# Sequence changes in an antibody Fv against the small subunit of acetolactate synthase

The target was the acetolactate synthase small subunit from *Tamilnaduibacter salinus*.

Target sequence: MTEFGHQHRFHCIMQDEPAAMERLCQVVRVRGFRLEALAMGRDAGRLTLAFTATGQRSPAMLQSQLEKLISVESVTCAPPESARQTA

Starting antibody, its heavy chain (HC) and light chain (LC) each numbered sequentially from the first residue: VH: QVQLVQSGGEVKKPGASVKVSCKASGYTFTDHFISWVRQAPGQGLEWMGWIDPEDGDTNYEQKFQGRVTMTTDTSTGTAYMELRSLTSDDTAVYYCARNQEFYYGGGFSFVLLVWGQGTTVTVSS VL: DIQLTQSPDSLAVSLGERATINCKSSQSLYNSQTLLNELAWYQQKPGQPPKLLIYWAEFRQSGVPDRFSGSGSGTDFTLTISSLQAEDVAVYYCQQYSSEPLTFGGGTKVDIK

Modelled complex:
Amino acid sequence: MTEFGHQHRFHCIMQDEPAAMERLCQVVRVRGFRLEALAMGRDAGRLTLAFTATGQRSPAMLQSQLEKLISVESVTCAPPESARQTA
Amino acid sequence: QVQLVQSGGEVKKPGASVKVSCKASGYTFTDHFISWVRQAPGQGLEWMGWIDPEDGDTNYEQKFQGRVTMTTDTSTGTAYMELRSLTSDDTAVYYCARNQEFYYGGGFSFVLLVWGQGTTVTVSS
Amino acid sequence: DIQLTQSPDSLAVSLGERATINCKSSQSLYNSQTLLNELAWYQQKPGQPPKLLIYWAEFRQSGVPDRFSGSGSGTDFTLTISSLQAEDVAVYYCQQYSSEPLTFGGGTKVDIK
Repeated sequence: MTEFGHQHRFHCIMQDEPAAMERLCQVVRVRGFRLEALAMGRDAGRLTLAFTATGQRSPAMLQSQLEKLISVESVTCAPPESARQTA
Repeated sequence: QVQLVQSGGEVKKPGASVKVSCKASGYTFTDHFISWVRQAPGQGLEWMGWIDPEDGDTNYEQKFQGRVTMTTDTSTGTAYMELRSLTSDDTAVYYCARNQEFYYGGGFSFVLLVWGQGTTVTVSS
Repeated sequence: DIQLTQSPDSLAVSLGERATINCKSSQSLYNSQTLLNELAWYQQKPGQPPKLLIYWAEFRQSGVPDRFSGSGSGTDFTLTISSLQAEDVAVYYCQQYSSEPLTFGGGTKVDIK
């Protein structure tokens, strides 16, 4: 846990429209999360984003807010990762 | 809809070469790498390498270095894989697959998202 | 090269029951730049090419039923089919994309008991 809260991993599929990624990033920030890492792929007019954000608020709330964006087709949030599984 | 259609099966003798084609459609051909993967009868999957259709850059798995050549024809949206000096160990189904690349600040990674139907190559004396 | 070891080699599961497939990597698949694990799962039915199910260890590809889930991190990964259906009879492969060459596990054959 960082000073910004817990890490959450998200997967998002959205339309590849002007400013679509900027609007996603704005929602993340406005809802009190910090974007830590992002991987982006394009496929036939769609963006696929895998990103990690930290925050103290509910990740389900962030997911719900992202799903309201017109360009967003889907958002999922991965369950918390157990640190003991990787050693 | 993205689709990869491969050339038909081939029977070859040891020492010969084979060239498999993979016709891509439904996307901008130069936007994604093409990987080649093979599967020997009753065996698992073996990645052979990829080609970037944008500039012709390739990356071959070490086992195939010197025996494989991957090329593309961007005017037809077709990828090719040629495997030379065939032995019976090269008997397999050969797949092309379109990569889905993911870019981040330290590089990129990719998965094999769309697959061709496979091309059976049989090498027998 | 990164070796992937799948277990079991085969399993038989009654319809509607849980199937669990494990994949162990010889090296960590964690990417510190993305904070994600670079492992994919593929399904291959007889006479068909492989089909991508899961990537980044835990994210389902579009169109994959939610009975399929991936978990794990670092070197130990699991594919779970929560309620096996008849159409899930296939061979399942894990695959790492952390470093080239890309490598696959040896496969796990899933059958109906």

The structures and binding effects described here were all calculated, not measured.

## HC L113P + LC Y55R

This candidate changed one residue in each chain of the starting antibody, which served as the first working design. HC Leu113, in CDR-H3, made only slight contact with target Asp43. LC Tyr55, a framework residue beside CDR-L2, hydrogen-bonded to target His11 and packed against it. Together, the changes were computed to be strongly unfavorable, and the working design was kept. The model settled on no dependable placement for the variant, so its new contacts cannot be read. One plausible reason is that arginine lacks the aromatic ring that tyrosine had set against His11, though the proline may have contributed.

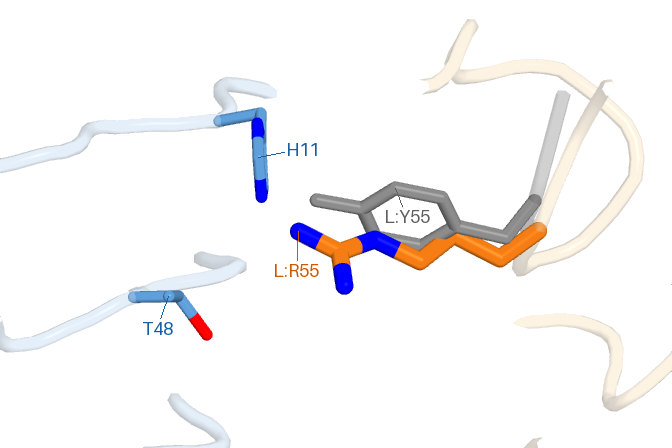
LC Y55R near target residues His11 and Thr48, with the old side chain in gray, the new one in orange and the target in blue. These views use one predicted model apiece and draw its polar contacts as dashes; the description keeps to bonds found in a majority of the models.

## HC D57E + LC L35R + LC Q61A

Two of these three positions, HC Asp57 in CDR-H2 and LC Gln61 in CDR-L2, had no steady contact with the target. The third, LC Leu35 in CDR-L1, packed on target Ala37 and Thr52. The calculation barely separated this candidate from the working design, which stayed in place. Arg35 gave up the packing on Ala37 and Thr52 but formed a modelled salt bridge with target Glu36 and a hydrogen bond to target Gln7. The new charge pairing probably offset the lost nonpolar contact. Glu57 and Ala61 still had no steady contact.

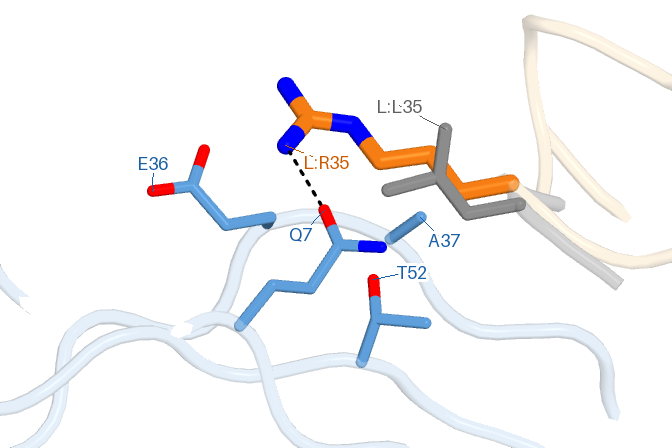
LC L35R beside target residues Gln7, Glu36, Ala37 and Thr52.

## HC R98N + LC Y55K + LC F59L

HC Arg98, in CDR-H3, formed a salt bridge with target Asp43. LC Tyr55 held His11 as before, and LC Phe59, in CDR-L2, packed across target Arg9, Phe10, His11 and Ala78. With all three replaced, the candidate was far inferior by the score, and none of the changes was carried forward. No reliable pose emerged. Asparagine has no charge with which to pair with Asp43, which probably hurt, but the three changes cannot be separated.

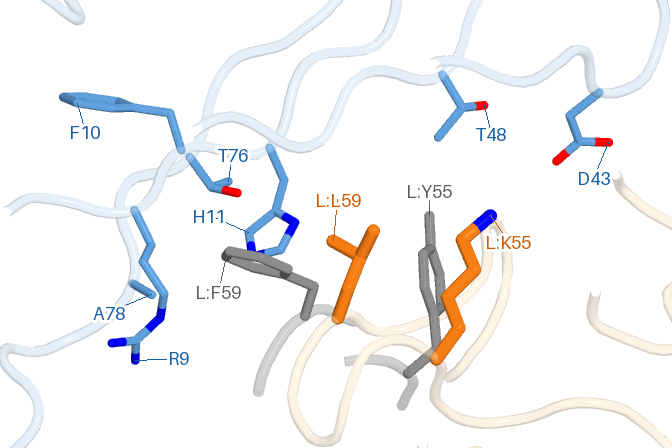
LC F59L and LC Y55K, with target residues Arg9, Phe10, His11, Asp43, Thr48, Thr76 and Ala78.

## HC E101K + LC R60E

Both changes reversed a charge. HC Glu101, in CDR-H3, lay at the margin of target Met40, Gly41 and Arg42, while LC Arg60, in CDR-L2, made slight contact with His11. The predicted effect was negative and large, so the working design stood. The variant's placement was too uncertain to show new contacts. Lysine at 101 would bring a positive charge toward Arg42, a likely source of repulsion, although the change at LC 60 may also have mattered.

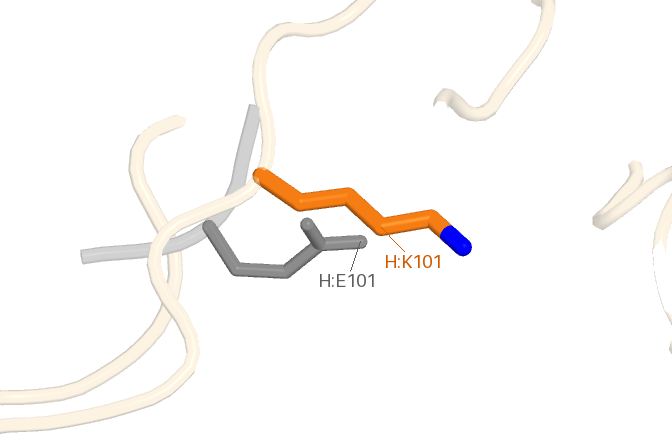
HC E101K, with no target residue close enough to be drawn.

## HC L113H + LC F59S

HC Leu113 again changed at its slight contact with Asp43, this time to histidine, and LC Phe59 was replaced by serine. The pair was predicted to impair binding, and the working design was retained. His113 touched Asp43 as lightly as leucine had. Ser59 kept only a faint contact with His11, losing the broad packing on Arg9, Phe10 and Ala78. Serine is probably too small to cover that surface. LC Thr34 and LC Trp56 gained some packing nearby, evidently not enough to compensate.

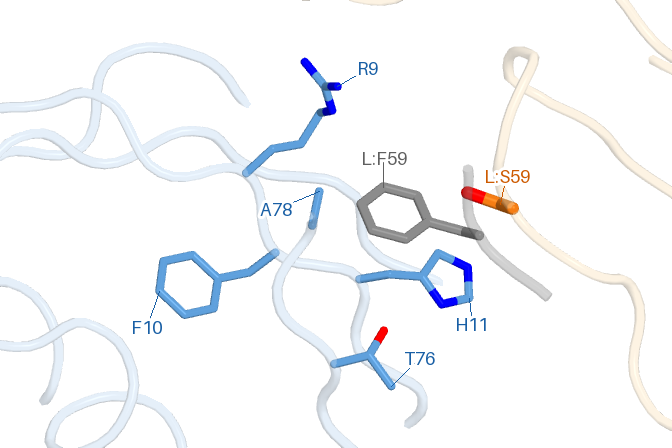
LC F59S near target residues Arg9, Phe10, His11, Thr76 and Ala78.

## LC Y55S + LC F59Q

Here both aromatic residues facing His11 were exchanged for polar, nonaromatic ones. Tyr55 had supplied a hydrogen bond and packing there, and Phe59 had reached from Arg9 to Ala78. The candidate was disfavored by the calculation and set aside. Ser55 had no steady target contact, and Gln59 packed on His11 alone. The loss of aromatic surface is a reasonable explanation, with no way to divide it between the two positions.

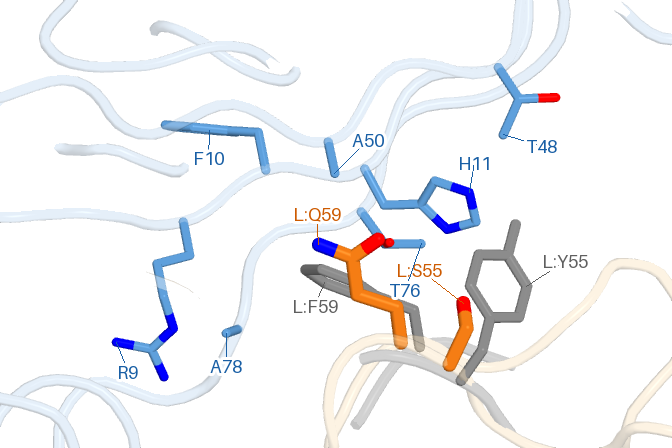
LC F59Q and LC Y55S, with target residues Arg9, Phe10, His11, Thr48, Ala50, Thr76 and Ala78.

## LC Y55F + LC E58S

Phenylalanine at LC 55 kept the ring of Tyr55 but removed its hydroxyl group. LC Glu58, in CDR-L2, had formed a salt bridge with target Arg9 and packed on Arg9 and Ala78. By the score this candidate was inferior, and the working design did not change. Phe55 packed on Thr48 instead of His11, and Ser58 made only a slight contact with His11. LC Trp56 gained contacts with Ala39, Thr48 and Leu49, while Phe59 kept only His11 from its former set. Serine's lack of charge, which ended the pairing with Arg9, probably contributed.

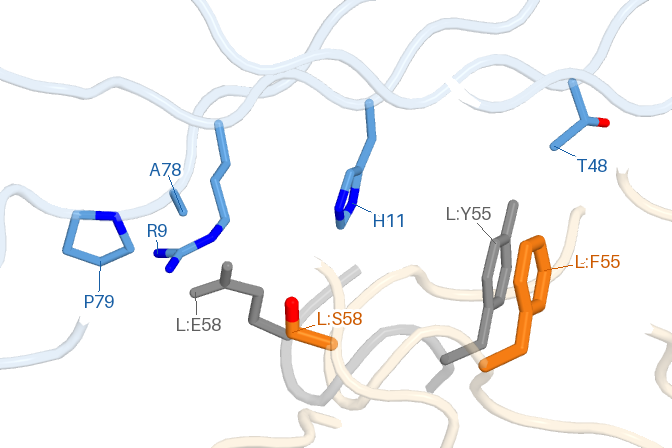
LC E58S and LC Y55F around target residues Arg9, His11, Thr48, Ala78 and Pro79.

## HC F102W + HC Y103T + HC L113N

All three changes fell in CDR-H3. Phe102 packed on target Thr48, Tyr103 shared a backbone-to-backbone hydrogen bond with target Met40, and Leu113 lightly touched Asp43. Binding was predicted to be severely impaired, so the loop of the working design was left intact. With no trustworthy pose, the cause stays open. Tryptophan's greater bulk may have fitted poorly at 102, but the other two changes are equally open to blame.

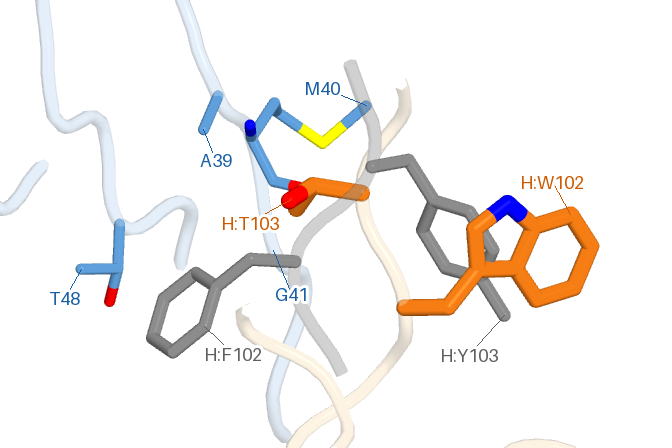
HC F102W and HC Y103T laid onto the earlier design's pose, near target residues Ala39, Met40, Gly41 and Thr48.

## HC F102K + LC Y55L + LC F59N

This candidate replaced three aromatic residues at once: HC Phe102 on Thr48, LC Tyr55 on His11, and LC Phe59 on the stretch from Arg9 to His11 and on Ala78. It was computed to be highly unfavorable and was not adopted. The model gave no dependable arrangement of the new side chains. The shared loss of aromatic surface is the simplest inference, though no single position can be held responsible.

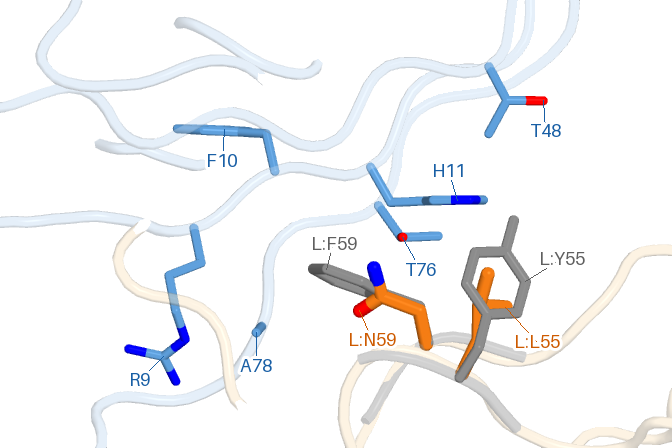
LC F59N and LC Y55L laid onto the earlier design's pose, with target residues Arg9, Phe10, His11, Thr48, Thr76 and Ala78.

## HC F102Y + HC Y103F + LC L36F

These changes kept or added aromatic rings. HC Phe102 packed on Thr48, HC Tyr103 made its backbone hydrogen bond to Met40, and LC Leu36, in CDR-L1, packed on target Arg9 and Ala50. The candidate scored about level with the working design, which was retained. Tyr102 gained hydrogen bonds to His11 and Thr48 and packed on Ala39, Thr48 and Ala50. Phe103 kept the backbone bond, and Phe36 added Phe51 to its contacts. The contacts do not explain why these additions brought no predicted gain.

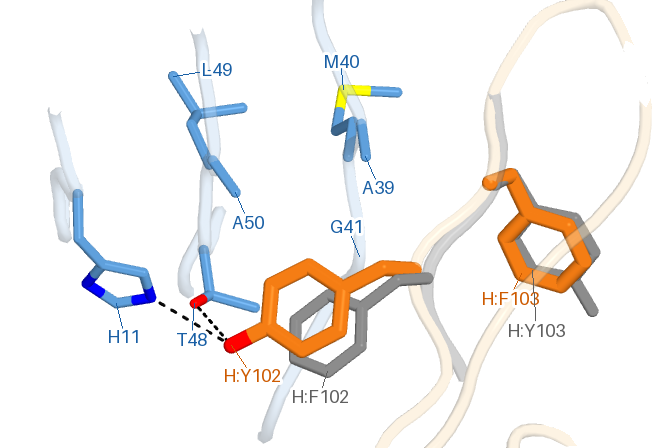
HC F102Y and HC Y103F beside target residues His11, Ala39, Met40, Gly41, Thr48, Leu49 and Ala50.

## HC Y104G + HC S109T

HC Tyr104, in CDR-H3, packed on target Ala39. HC Ser109, farther along the same loop, had no steady target contact. The combination was superior by the score, and both changes passed into the working design. Gly104 made only slight contact with Leu38 and Ala39, and Thr109 made no steady one. LC Tyr55 now also packed on Thr48 and LC Trp56 on Ala39, while LC Leu36 lost its packing on Arg9. Removing the bulky side chain may have let the light chain sit closer, but the separate effect of S109T is unknown.

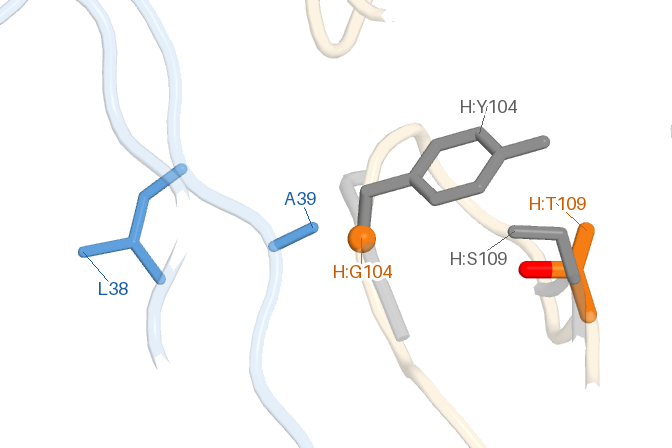
HC Y104G and HC S109T, with target residues Leu38 and Ala39.

## HC D55N + HC D57E + HC G104Y

HC Asp55 and Asp57, both in CDR-H2, had no steady contact with the target, and Gly104 lightly touched Leu38 and Ala39. This candidate returned tyrosine to position 104 while keeping Thr109. The calculation found little difference, and the working design kept Gly104. Tyr104 packed on Ala39 again, and LC Leu36 regained Arg9, while Asn55 and Glu57 remained without steady contact. The near tie leaves it doubtful how much glycine itself had contributed.

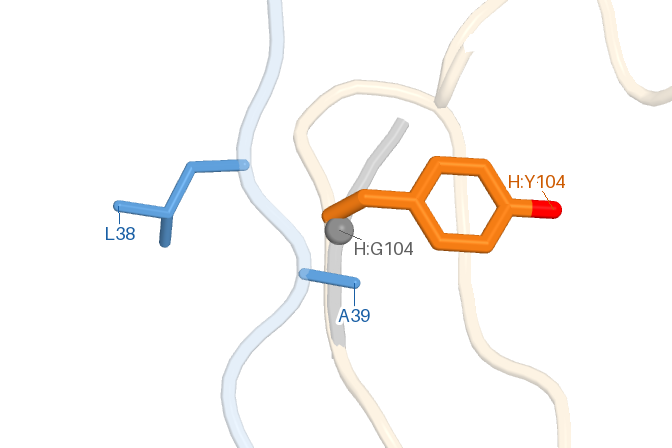
HC G104Y near target residues Leu38 and Ala39.

## HC D52N + LC L29V

Neither HC Asp52, in CDR-H2, nor LC Leu29, in CDR-L1, had a steady target contact. The pair was nevertheless favored by the calculation, and both changes were carried forward. Asn52 and Val29 did not touch the target steadily either. The only gain listed was LC Thr34 packing on Ala39, which is too little to explain the result.

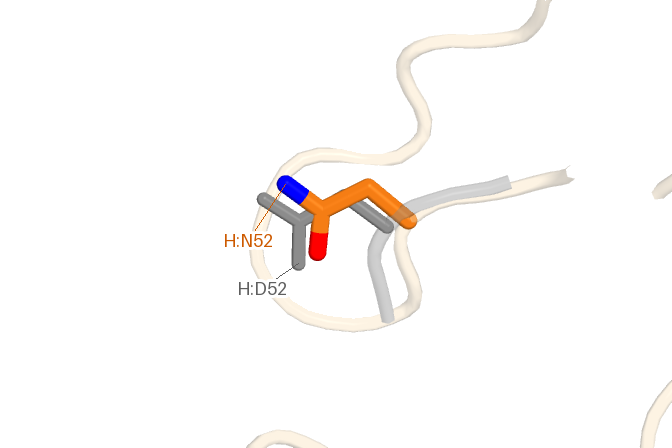
HC D52N, with no target residue close enough to be drawn.

## LC L35T + LC F59L

In the working design, LC Leu35 still packed on Ala37 and Thr52, and LC Phe59 covered Arg9, Phe10, His11, Ala50 and Ala78. Their joint replacement was predicted to impair binding greatly, and neither change was kept. Thr35 formed a hydrogen bond to Thr52, but Leu59 packed only on His11. Tyr55 lost its packing on His11, and a hydrogen bond from LC Ser73 to target Glu81 disappeared. Leucine is nonpolar but has no aromatic ring, which probably limited its coverage.

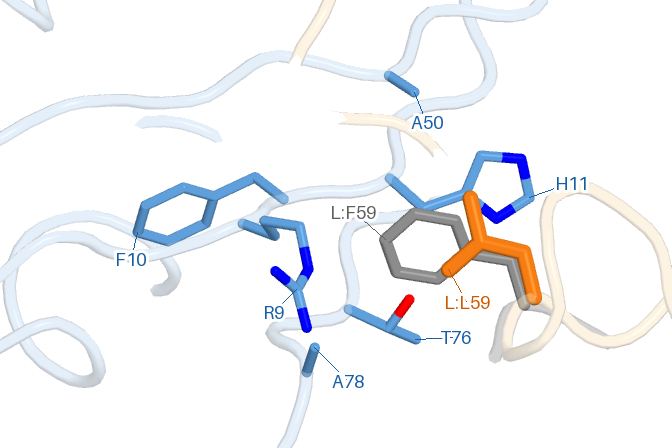
LC F59L with target residues Arg9, Phe10, His11, Ala50, Thr76 and Ala78.

## HC E101Y + LC Y55Q

HC Glu101 sat lightly against Met40, Gly41 and Arg42, and LC Tyr55 hydrogen-bonded to His11 while packing on His11 and Thr48. The predicted effect of changing both was strongly negative, so the working design remained. Tyr101 kept the same slight contacts. Gln55 preserved the hydrogen bond to His11 but lost the packing, and the Ser73 bond to Glu81 was lost again. A hydrogen bond without the aromatic ring was probably insufficient at LC 55, although E101Y may share the blame.

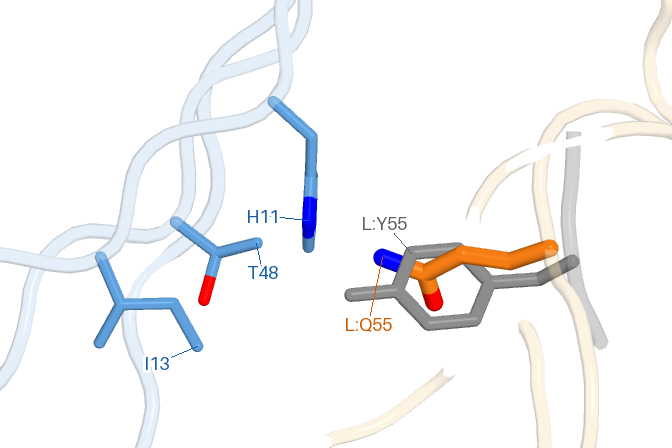
LC Y55Q beside target residues His11, Ile13 and Thr48.

## HC D57K + LC L35R + LC Q61Y

HC Asp57 and LC Gln61 had no steady target contact, while LC Leu35 packed on Ala37 and Thr52. This combination was predicted to improve binding, and all three changes entered the working design. Arg35 bridged to Glu36, hydrogen-bonded to Gln7 and, this time, also packed on Ala37 and Thr52. LC Trp56 gained Thr48, whereas Tyr55 lost it and the Ser73 bond to Glu81 was absent. Charge pairing with Glu36 probably helped, but Lys57 and Tyr61, neither in steady contact, may have contributed.

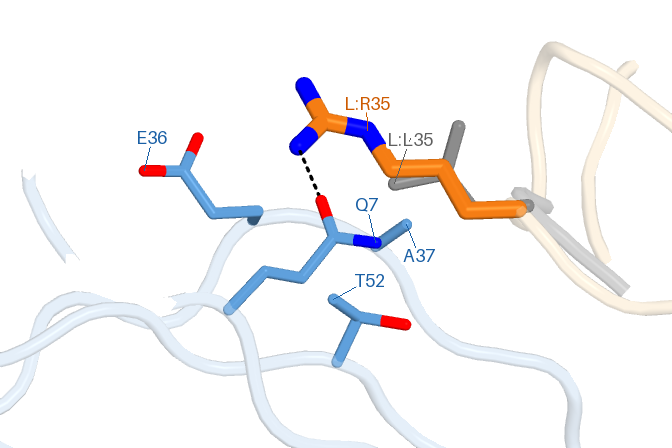
LC L35R near target residues Gln7, Glu36, Ala37 and Thr52.

## The overall best design

This last working design was the best overall, and its predicted advantage over the starting antibody was large. It combined HC D52N, D57K, Y104G and S109T with LC L29V, L35R and Q61Y.

Sequence of the best design: VH: QVQLVQSGGEVKKPGASVKVSCKASGYTFTDHFISWVRQAPGQGLEWMGWINPEDGKTNYEQKFQGRVTMTTDTSTGTAYMELRSLTSDDTAVYYCARNQEFYGGGGFTFVLLVWGQGTTVTVSS VL: DIQLTQSPDSLAVSLGERATINCKSSQSVYNSQTRLNELAWYQQKPGQPPKLLIYWAEFRYSGVPDRFSGSGSGTDFTLTISSLQAEDVAVYYCQQYSSEPLTFGGGTKVDIK

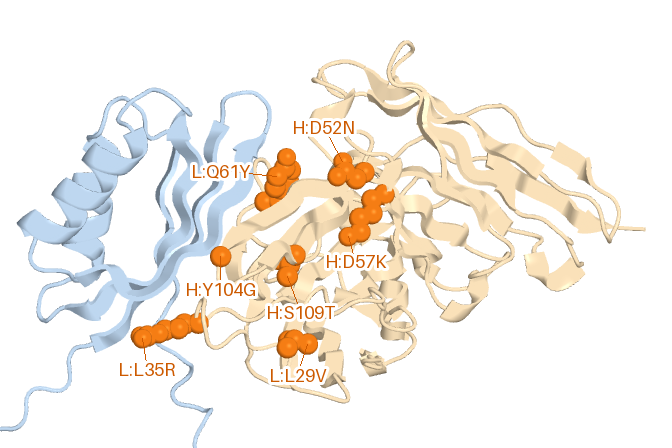
The whole final complex, with the target in pale blue, the binder in pale orange and the side chains that differ from the start as orange spheres.

## What this target wants from a binder

The predictions favor an aromatic light-chain patch over Arg9, Phe10, His11 and Ala78. At LC 59, every replacement of phenylalanine accompanied a poorer score. At LC 55, so did every replacement of tyrosine, including phenylalanine, which kept the ring, and glutamine, which kept the hydrogen bond. Tyrosine offers both features. Other changes always accompanied these, so the evidence is consistent but not isolated.

Charge should be matched to the target. HC Arg98 faced Asp43, LC Glu58 faced Arg9, and LC Arg35 faced Glu36. Removing either of the first two charges coincided with a loss. Arg35 appeared once in a near tie and once in an improvement, so it looks well tolerated and possibly helpful. Near Arg42, HC 101 is best left as glutamate, since lysine and tyrosine both appeared in much poorer candidates.

In CDR-H3, phenylalanine or tyrosine suited HC 102, while tryptophan and lysine appeared only in strongly disfavored combinations. Phenylalanine was tolerated at HC 103, where the backbone made the contact. A large side chain at HC 104 seems unnecessary. The gains that included changes at HC 52, 57 and 109 and LC 29 and 61 came without steady contacts at those positions, so they offer combinations worth testing rather than rules about side chains.